An acidic surface made largely of loops poses an awkward chemical problem. Its carboxylates are comfortable in water, and a binder has to repay the cost of displacing that water while fitting the few greasy side chains among them. Such was the site on our target, a proprotein convertase P-domain-containing protein from Bacillaceae.

The target sequence: PTGPTGPTGPTGPTGACCCETTGTFSNPAPITINASPPAPTPASPYPSPIEVTGLCPSITKVTVTLTNMNHSFPGDIDILLVGPQGQTVILMSDAGAGNDINNVTLTFDDDAPAPLPQLGQIVSGTFKPSNYTGVDSDSFPPPAPVPPYGSTLSVFDGTNPNGTWKLFVADDATPDGGSIAGGWELTITAVKNLLTI

The starting design, an 85-residue helical minibinder: MSDEEMKRRLKEIVAQLKKVVEHASPKDQRGYNRVLKDVDKMLDQPNPDFDLVKFALRDLVDTLEKKGIDVAKYMDNNLLDWLKQ

The predicted pose of the binder on its target:
């Protein structure tokens, strides 16, 4: 086409208007994993919130990082992620048995090569969401949503990421407790127009 | 092997492993019995994921052996060999 008619926006439509955004949003406040009866015992805070703003309206990828995890029986840790539109996914449940964890940082990513070990030692790394509760449902005290819960982070695909994300952590037995001492963060990639049929 | 025979064989392995787990510490038994309970329930589903079940049972056997429990002493060695192949 001929040169721009006005001084504004000579940038080509594709170069100027592509909407794919990636953002990382964090809540570094510690989460204390309580193990006081009755089980399941909510962590403190319950939930831990993250406000997400400024992203394109249609999610294509979510990862979650839990920083500096500590626990004397990690198989008791139950973790639920709730998006602003109400979708849910179990990040972790019944993984790691009684193999103590100290200062472990976990990233949950659907595209990771493996889930967390069910019976083995959990070490820092990137893993698929890992729910080993089997056919029984995990139980999270109010105000967490009731089951059923999703099993992959792709439950959020195509939804608007902006708003309050909530992490619910509970311990399903006594007396072993712990913490997520570095809090958590979300990394979200989203696009403008994910047209699905 | 048919899905029915696969299920029967895996359920027998579960039954024998429940007895093997009794040789572990109480803390370890709690984690190991969760696996066996979950596998048992999976095998009762209409369309079990046999590969997932086998993987979980192999992981349990490996874990028991790493903890010093001689699994071959307490269960049918033909079933154990079959599971490991």
């Amino acid at each position: 086409p001929t040169g721009p008619t006005g001084p504004t926006g000579p940038t080509g439509p594709t170069g100027a208007c592509c909407c794919e955004t990636t953002g990382t949003f964090s809540n570094p406040a510690p989460i204390t994993i309580n193990a006081s009866p009755p089980a399941p015992t909510p962590a403190s805070p319950y939930p831990s919130p993250i406000e997400v703003t400024g992203l394109c309206p249609s999610i294509t990828k979510v990862t979650v990082t839990l920083t500096n995890m500590n626990h004397s029986f990690p198989g008791d840790i139950d973790i639920l992620l709730v998006g602003p539109q109400g979708q849910t996914v179990i990040l972790m449940s019944d993984a790691g048995a009684g193999n103590d964890i100290n200062n472990v940082t976990l990233t949950f990513d659907d595209d990771a090569p493996a889930p967390l070990p069910q019976l083995g030692q959990i070490v820092s790394g990137t893993f698929k969401p890992s729910n080993y509760t089997g056919v029984d449902s995990d139980s999270f005290p109010p105000p967490a949503p009731v089951p059923p819960y999703g099993s992959t982070l792709s439950v959020f695909d195509g939804t608007n990421p902006n708003g309050t994300w909530k992490l619910f952590v509970a311990d399903d037995a006594t007396p072993d407790g712990g913490s997520i001492a570095g809090g958590w963060e979300l990394t979200i990639t989203a696009v403008k127009n994910l047209l699905t049929i | 092997m048919s899905d029915e025979e696969m299920k029967r064989r895996l359920k027998e392995i579960v039954a024998q492993l429940k007895k093997v787990v009794e040789h572990a510490s109480p803390k370890d038994q709690r984690g190991y019995n969760r696996v066996l309970k979950d596998v048992d329930k999976m095998l009762d589903q209409p369309n079990p994921d046999f590969d997932l079940v086998k993987f979980a049972l192999r992981d349990l056997v490996d874990t028991l052996e790493k903890k010093g429990i001689d699994v071959a002493k307490y269960m049918d060695n033909n079933l154990l060999d079959w599971l490991k192949q």

Every structure and effect we will discuss was computed, not measured. Each trial began from the best design so far, the parent sequence. Among the residues named, those numbered up to 67 belonged to the binder, and those from 72 onward to the target.

## Trial 1: Three light contacts

We began with Met42Phe, Asp59Gly and Lys67Gln, at binder positions that only grazed the target's Val135, Leu119 and Asn99, respectively. Predicted binding was sharply reduced, and no reliable bound arrangement emerged. Such faint contacts hardly explained the loss. Glycine may have loosened helix 3, but no replacement could be singled out.

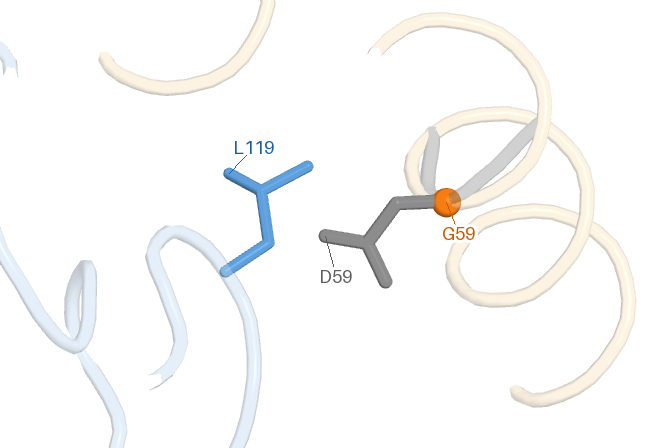
Asp59Gly near target Leu119, overlaid on the parent's pose, with the old side chain gray, the new residue orange and the target blue. Here and below, any dashes link polar atoms that lie close in one sampled model; only those that persist from model to model count as bonds in the text.

## Trial 2: Position 30

Arg30Lys changed a helix 2 arginine that lay against target Phe73 and formed a salt bridge with Asp76. The modelled interaction became far weaker, and the binder could not be placed with confidence. Since the charge was preserved, arginine's reach and flat guanidinium group probably mattered.

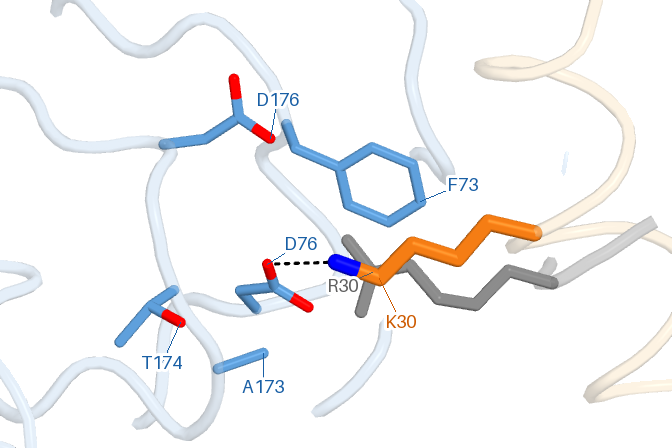
Arg30Lys with target Phe73, Asp76 and Asp176.

## Trial 3: Position 38

Asp38Met replaced a helix 2 carboxylate sitting close to the target's Asp94. This variant was predicted to bind much more tightly and became the parent sequence. Methionine settled against target Gly134. Relief of repulsion between the two acids was the likely reason, perhaps helped by the new packing.

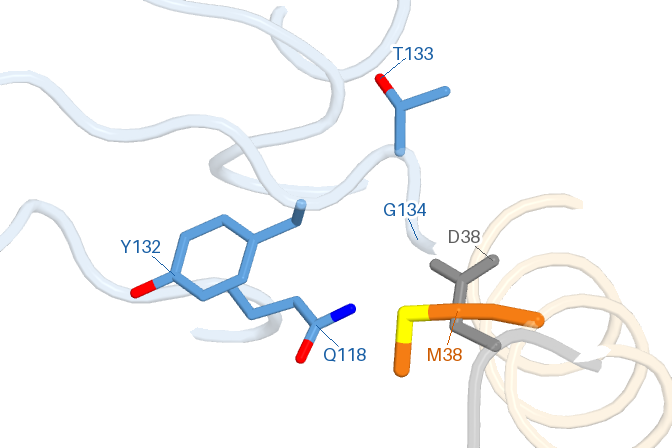
Asp38Met with target Tyr132, Thr133 and Gly134.

## Trial 4: Positions 27, 38 and 67

Next came Lys27Tyr, Met38Gln and Lys67Asn. Lys27, in helix 2, had paired with target Asp100, rested on Phe73 and Gly98, and hydrogen-bonded to the backbone of Ser72 and Gly98. Met38 had touched Gly134, and Lys67 had brushed Asn99. Predicted binding fell steeply, leaving no trustworthy pose. Losing the well-connected Lys27 was a plausible cause, though it was not tested alone.

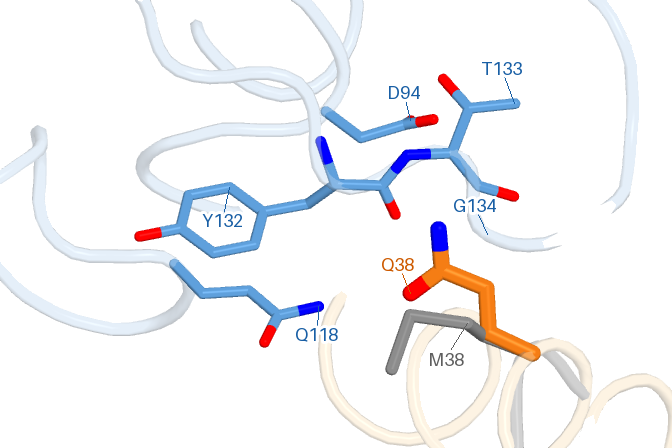
Met38Gln, overlaid on the parent's pose, with target Asp94, Tyr132 and Gly134.

## Trial 5: Position 35

Val35Phe enlarged a helix 2 side chain lying against target Gln118 and Leu119. The modelled interaction got weaker. The ring kept the same partners, and binder Lys67 gained a hydrogen bond to Asn99, so the contacts did not explain the decline.

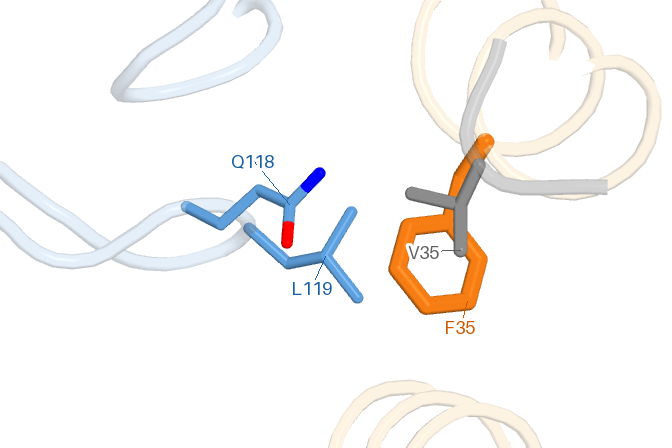
Val35Phe with target Gln118 and Leu119.

## Trial 6: Positions 31 and 38

Gly31Ala arrived with Met38Asn. Gly31, in helix 2, had skimmed target Phe73, Ala97 and Leu119, while Met38 had leaned on Gly134. Predicted binding was essentially unchanged, and the parent sequence stayed. Ala31 fitted against Ala97, Asn38 scarcely reached Tyr132 and Gly134, and binder Val35 lost its packing with Gln118. Gains and losses may have cancelled, or removing the acid may have been what mattered most at position 38.

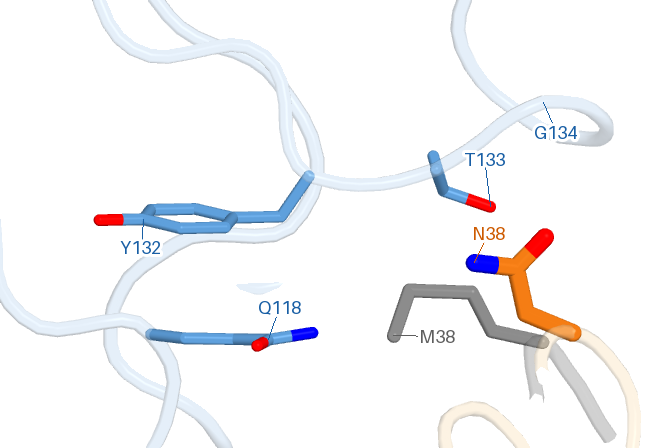
Met38Asn with target Gln118, Tyr132 and Gly134.

## Trial 7: Positions 31 and 35

Here Gly31Ala was paired with Val35Phe, altering the light contact with target Phe73, Ala97 and Leu119 and the packing against Gln118 and Leu119. The modelled interaction held about level, and neither replacement was kept. Ala31 now met both Phe73 and Ala97, Phe35 retained valine's partners, and Lys67 again bonded to Asn99. Since Val35Phe alone had been unfavorable, alanine apparently compensated, perhaps by filling a small gap or steadying the helix.

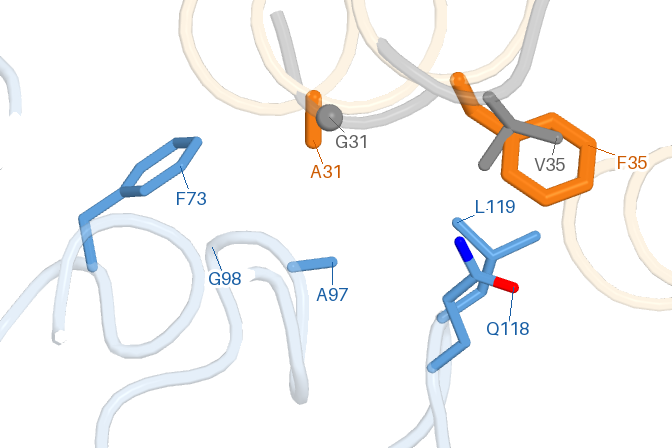
Gly31Ala and Val35Phe with target Phe73, Ala97, Gln118 and Leu119.

## Trial 8: Helices 1 and 3

Gln16Glu in helix 1, with Lys54Arg and Ala56Lys in helix 3, changed residues that had no persistent target contact. There was no appreciable change in predicted binding, so the parent sequence remained. Only Lys56 reached the target, hydrogen-bonding to Gln118. That bond may have been worth little here, or been offset by the other replacements.

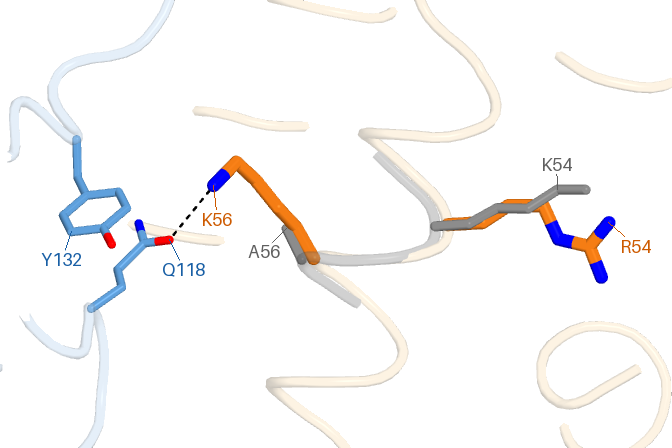
Ala56Lys and Lys54Arg with target Gln118 and Tyr132.

## Trial 9: Positions 35 and 56

Val35Phe and Ala56Lys were then combined. Valine had rested on target Gln118 and Leu119, whereas alanine had no steady partner. Predicted binding improved, and both replacements entered the parent sequence. Phe35 covered Gln118 and Leu119, Lys56 hydrogen-bonded to Gln118, and Lys67 to Asn99. Adding Lys56 had turned the loss from Phe35 alone into a gain, which suggested that ring and amine cooperated around Gln118.

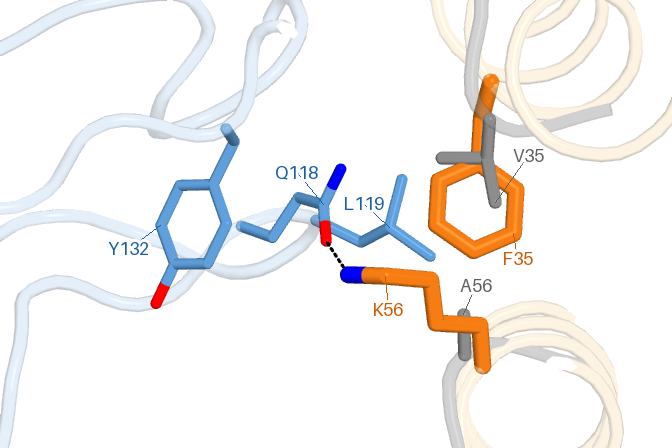
Val35Phe and Ala56Lys with target Gln118, Leu119 and Tyr132.

## Trial 10: Along helix 2

Lys27Leu, Phe35His and Met38Phe altered the residues facing target Ser72 and Asp100, Gln118 and Leu119, and Gly134, respectively. The variant was predicted to bind far more weakly, and its placement was uncertain. Leucine could supply neither lysine's salt bridge nor its side-chain hydrogen bond, although the other replacements may also have contributed.

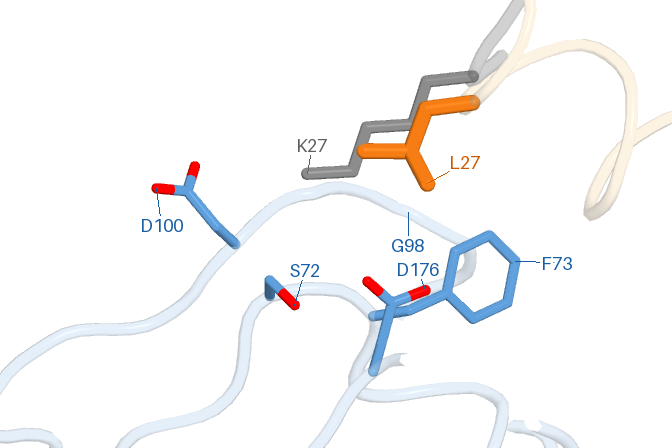
Lys27Leu with target Ser72, Phe73, Gly98 and Asp100.

## Trial 11: Positions 27 and 30

Lys27Leu and Arg30Phe replaced two residues touching target Phe73. Lys27 had also paired with Asp100, and Arg30 by now with both Asp76 and Asp176. A large drop in predicted binding followed, with no convincing complex. Greasy side chains might have suited Phe73, but they presumably left the surrounding acids without partners.

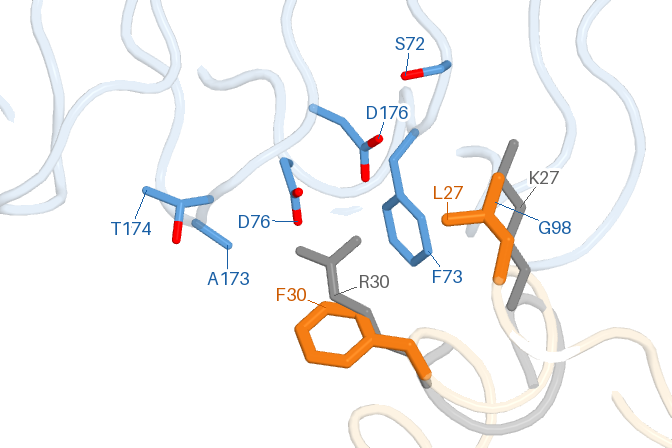
Lys27Leu and Arg30Phe with target Phe73, Asp76 and Asp176.

## Trial 12: Positions 27, 30 and 67

Lys27Tyr and Arg30Tyr revisited those salt-bridging positions, while Lys67Leu replaced the helix 3 hydrogen-bond donor to target Asn99. The modelled interaction was much weaker, and no dependable contacts could be read. Three positive charges had gone together, and tyrosine's hydroxyl was probably a poor substitute beside carboxylates.

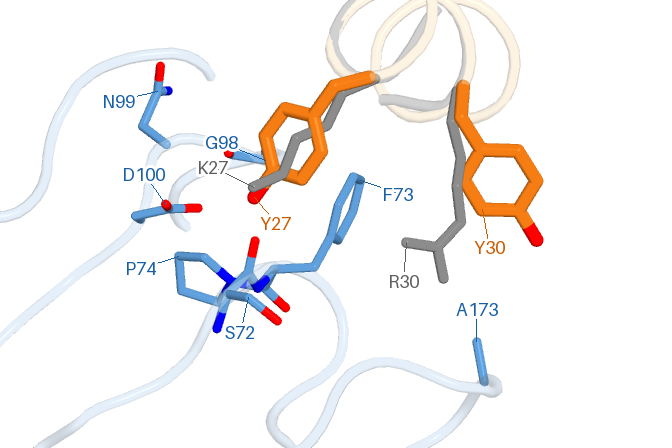
Lys27Tyr and Arg30Tyr, overlaid on the parent's pose, with target Ser72, Phe73 and Asp100.

## Trial 13: Positions 34 and 60

Arg34Lys came with Leu60Phe. From helix 2, Arg34 had bridged target Asp76, Asp94 and Asp172 and hydrogen-bonded to the Gly75 backbone. Leu60, in helix 3, had touched Leu119. Predicted binding was greatly reduced. Lys34 kept only Asp94 and Asp172, and although Phe60 still met Leu119, binder Thr63 no longer packed there. Lysine likely could not span arginine's network, and the larger ring may have crowded its neighbor.

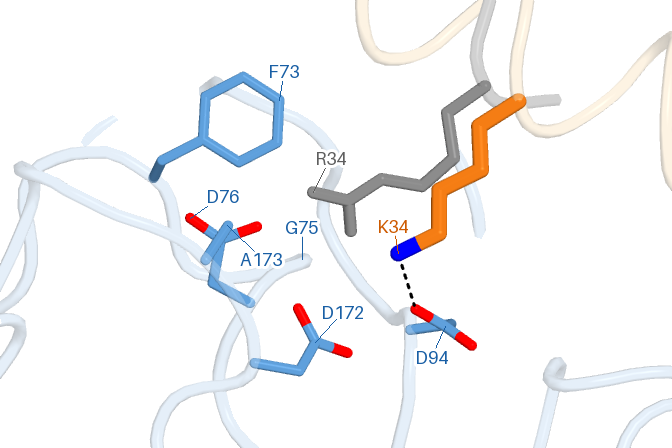
Arg34Lys with target Gly75, Asp76, Asp94 and Asp172.

## Trial 14: Positions 31, 55 and 59

Gly31Ala returned alongside Phe55Ala and Asp59Leu in helix 3. Gly31 had just reached target Phe73, Asp59 had grazed Leu119, and Phe55 had no lasting contact. The modelled interaction grew stronger, and all three were carried forward. Ala31 nestled against Phe73 and Ala97, and Leu59 against Leu119, while Ala55 found no partner and binder Tyr32 lost its packing with Leu119. Better nonpolar fit was a reasonable explanation, but the credit could not be divided.

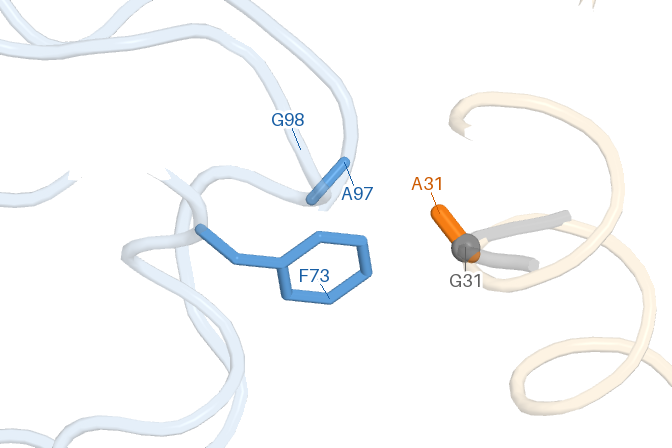
Gly31Ala with target Phe73, Ala97 and Gly98.

## Trial 15: Positions 30, 35 and 60

Arg30His, Phe35Leu and Leu60Val shortened three side chains. Arg30 had engaged target Phe73, Asp76 and Asp176, Phe35 had covered Gln118 and Leu119, and Leu60 had adjoined Leu119. The variant was predicted to bind much more weakly. His30 kept Phe73 and hydrogen-bonded to Asp76, but the salt bridges vanished. Leu35 retained its partners, Val60 hardly reached Leu119, and binder Tyr32 regained that contact. Lost charge pairing and thinner packing probably shared the blame.

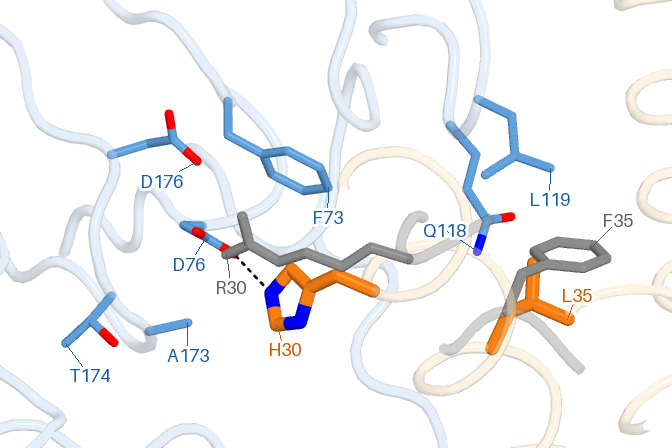
Arg30His and Phe35Leu with target Phe73, Asp76, Gln118, Leu119 and Asp176.

## What the predictions favored

The best design came from trial 14 and carried Gly31Ala, Val35Phe, Asp38Met, Phe55Ala, Ala56Lys and Asp59Leu. It was predicted to bind far more tightly than the start, through a confidently modelled interface.

Its sequence: MSDEEMKRRLKEIVAQLKKVVEHASPKDQRAYNRFLKMVDKMLDQPNPDFDLVKAKLRLLVDTLEKKGIDVAKYMDNNLLDWLKQ

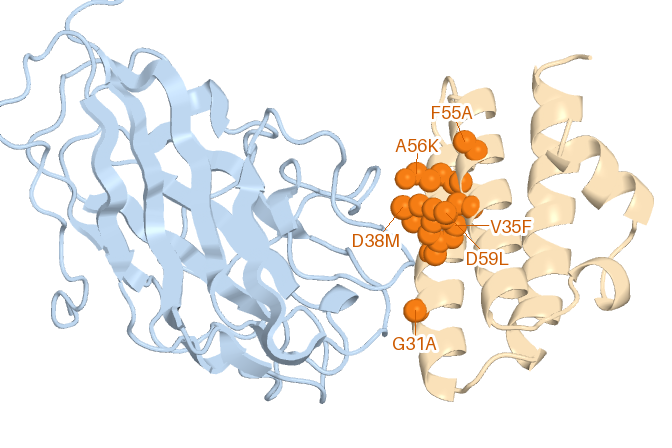
The final complex, with the target pale blue, the binder pale orange and side chains differing from the start as orange spheres.

The predictions favored positive charges along binder helix 2: Lys27 for target Asp100, Arg30 for Asp76 and Asp176, and Arg34 for Asp76 and Asp94. Lys41 paired with Asp136 but was never varied. They also favored an uncharged residue such as methionine at 38 and a small alanine at 31, beside target Phe73 and Ala97. Binder Phe35, Leu59, Leu60 and Thr63 gathered around target Leu119, with Phe35 yielding a net gain only when Lys56 bonded to Gln118.

The things to avoid were an acid at 38 and the loss of arginine at 30, even to lysine. Every variant replacing Lys27, Arg34, Leu60 or Lys67 also had much weaker predicted binding, though always amid other replacements. On this surface, the predictions rewarded complementary charge of the right shape, backed by close nonpolar packing.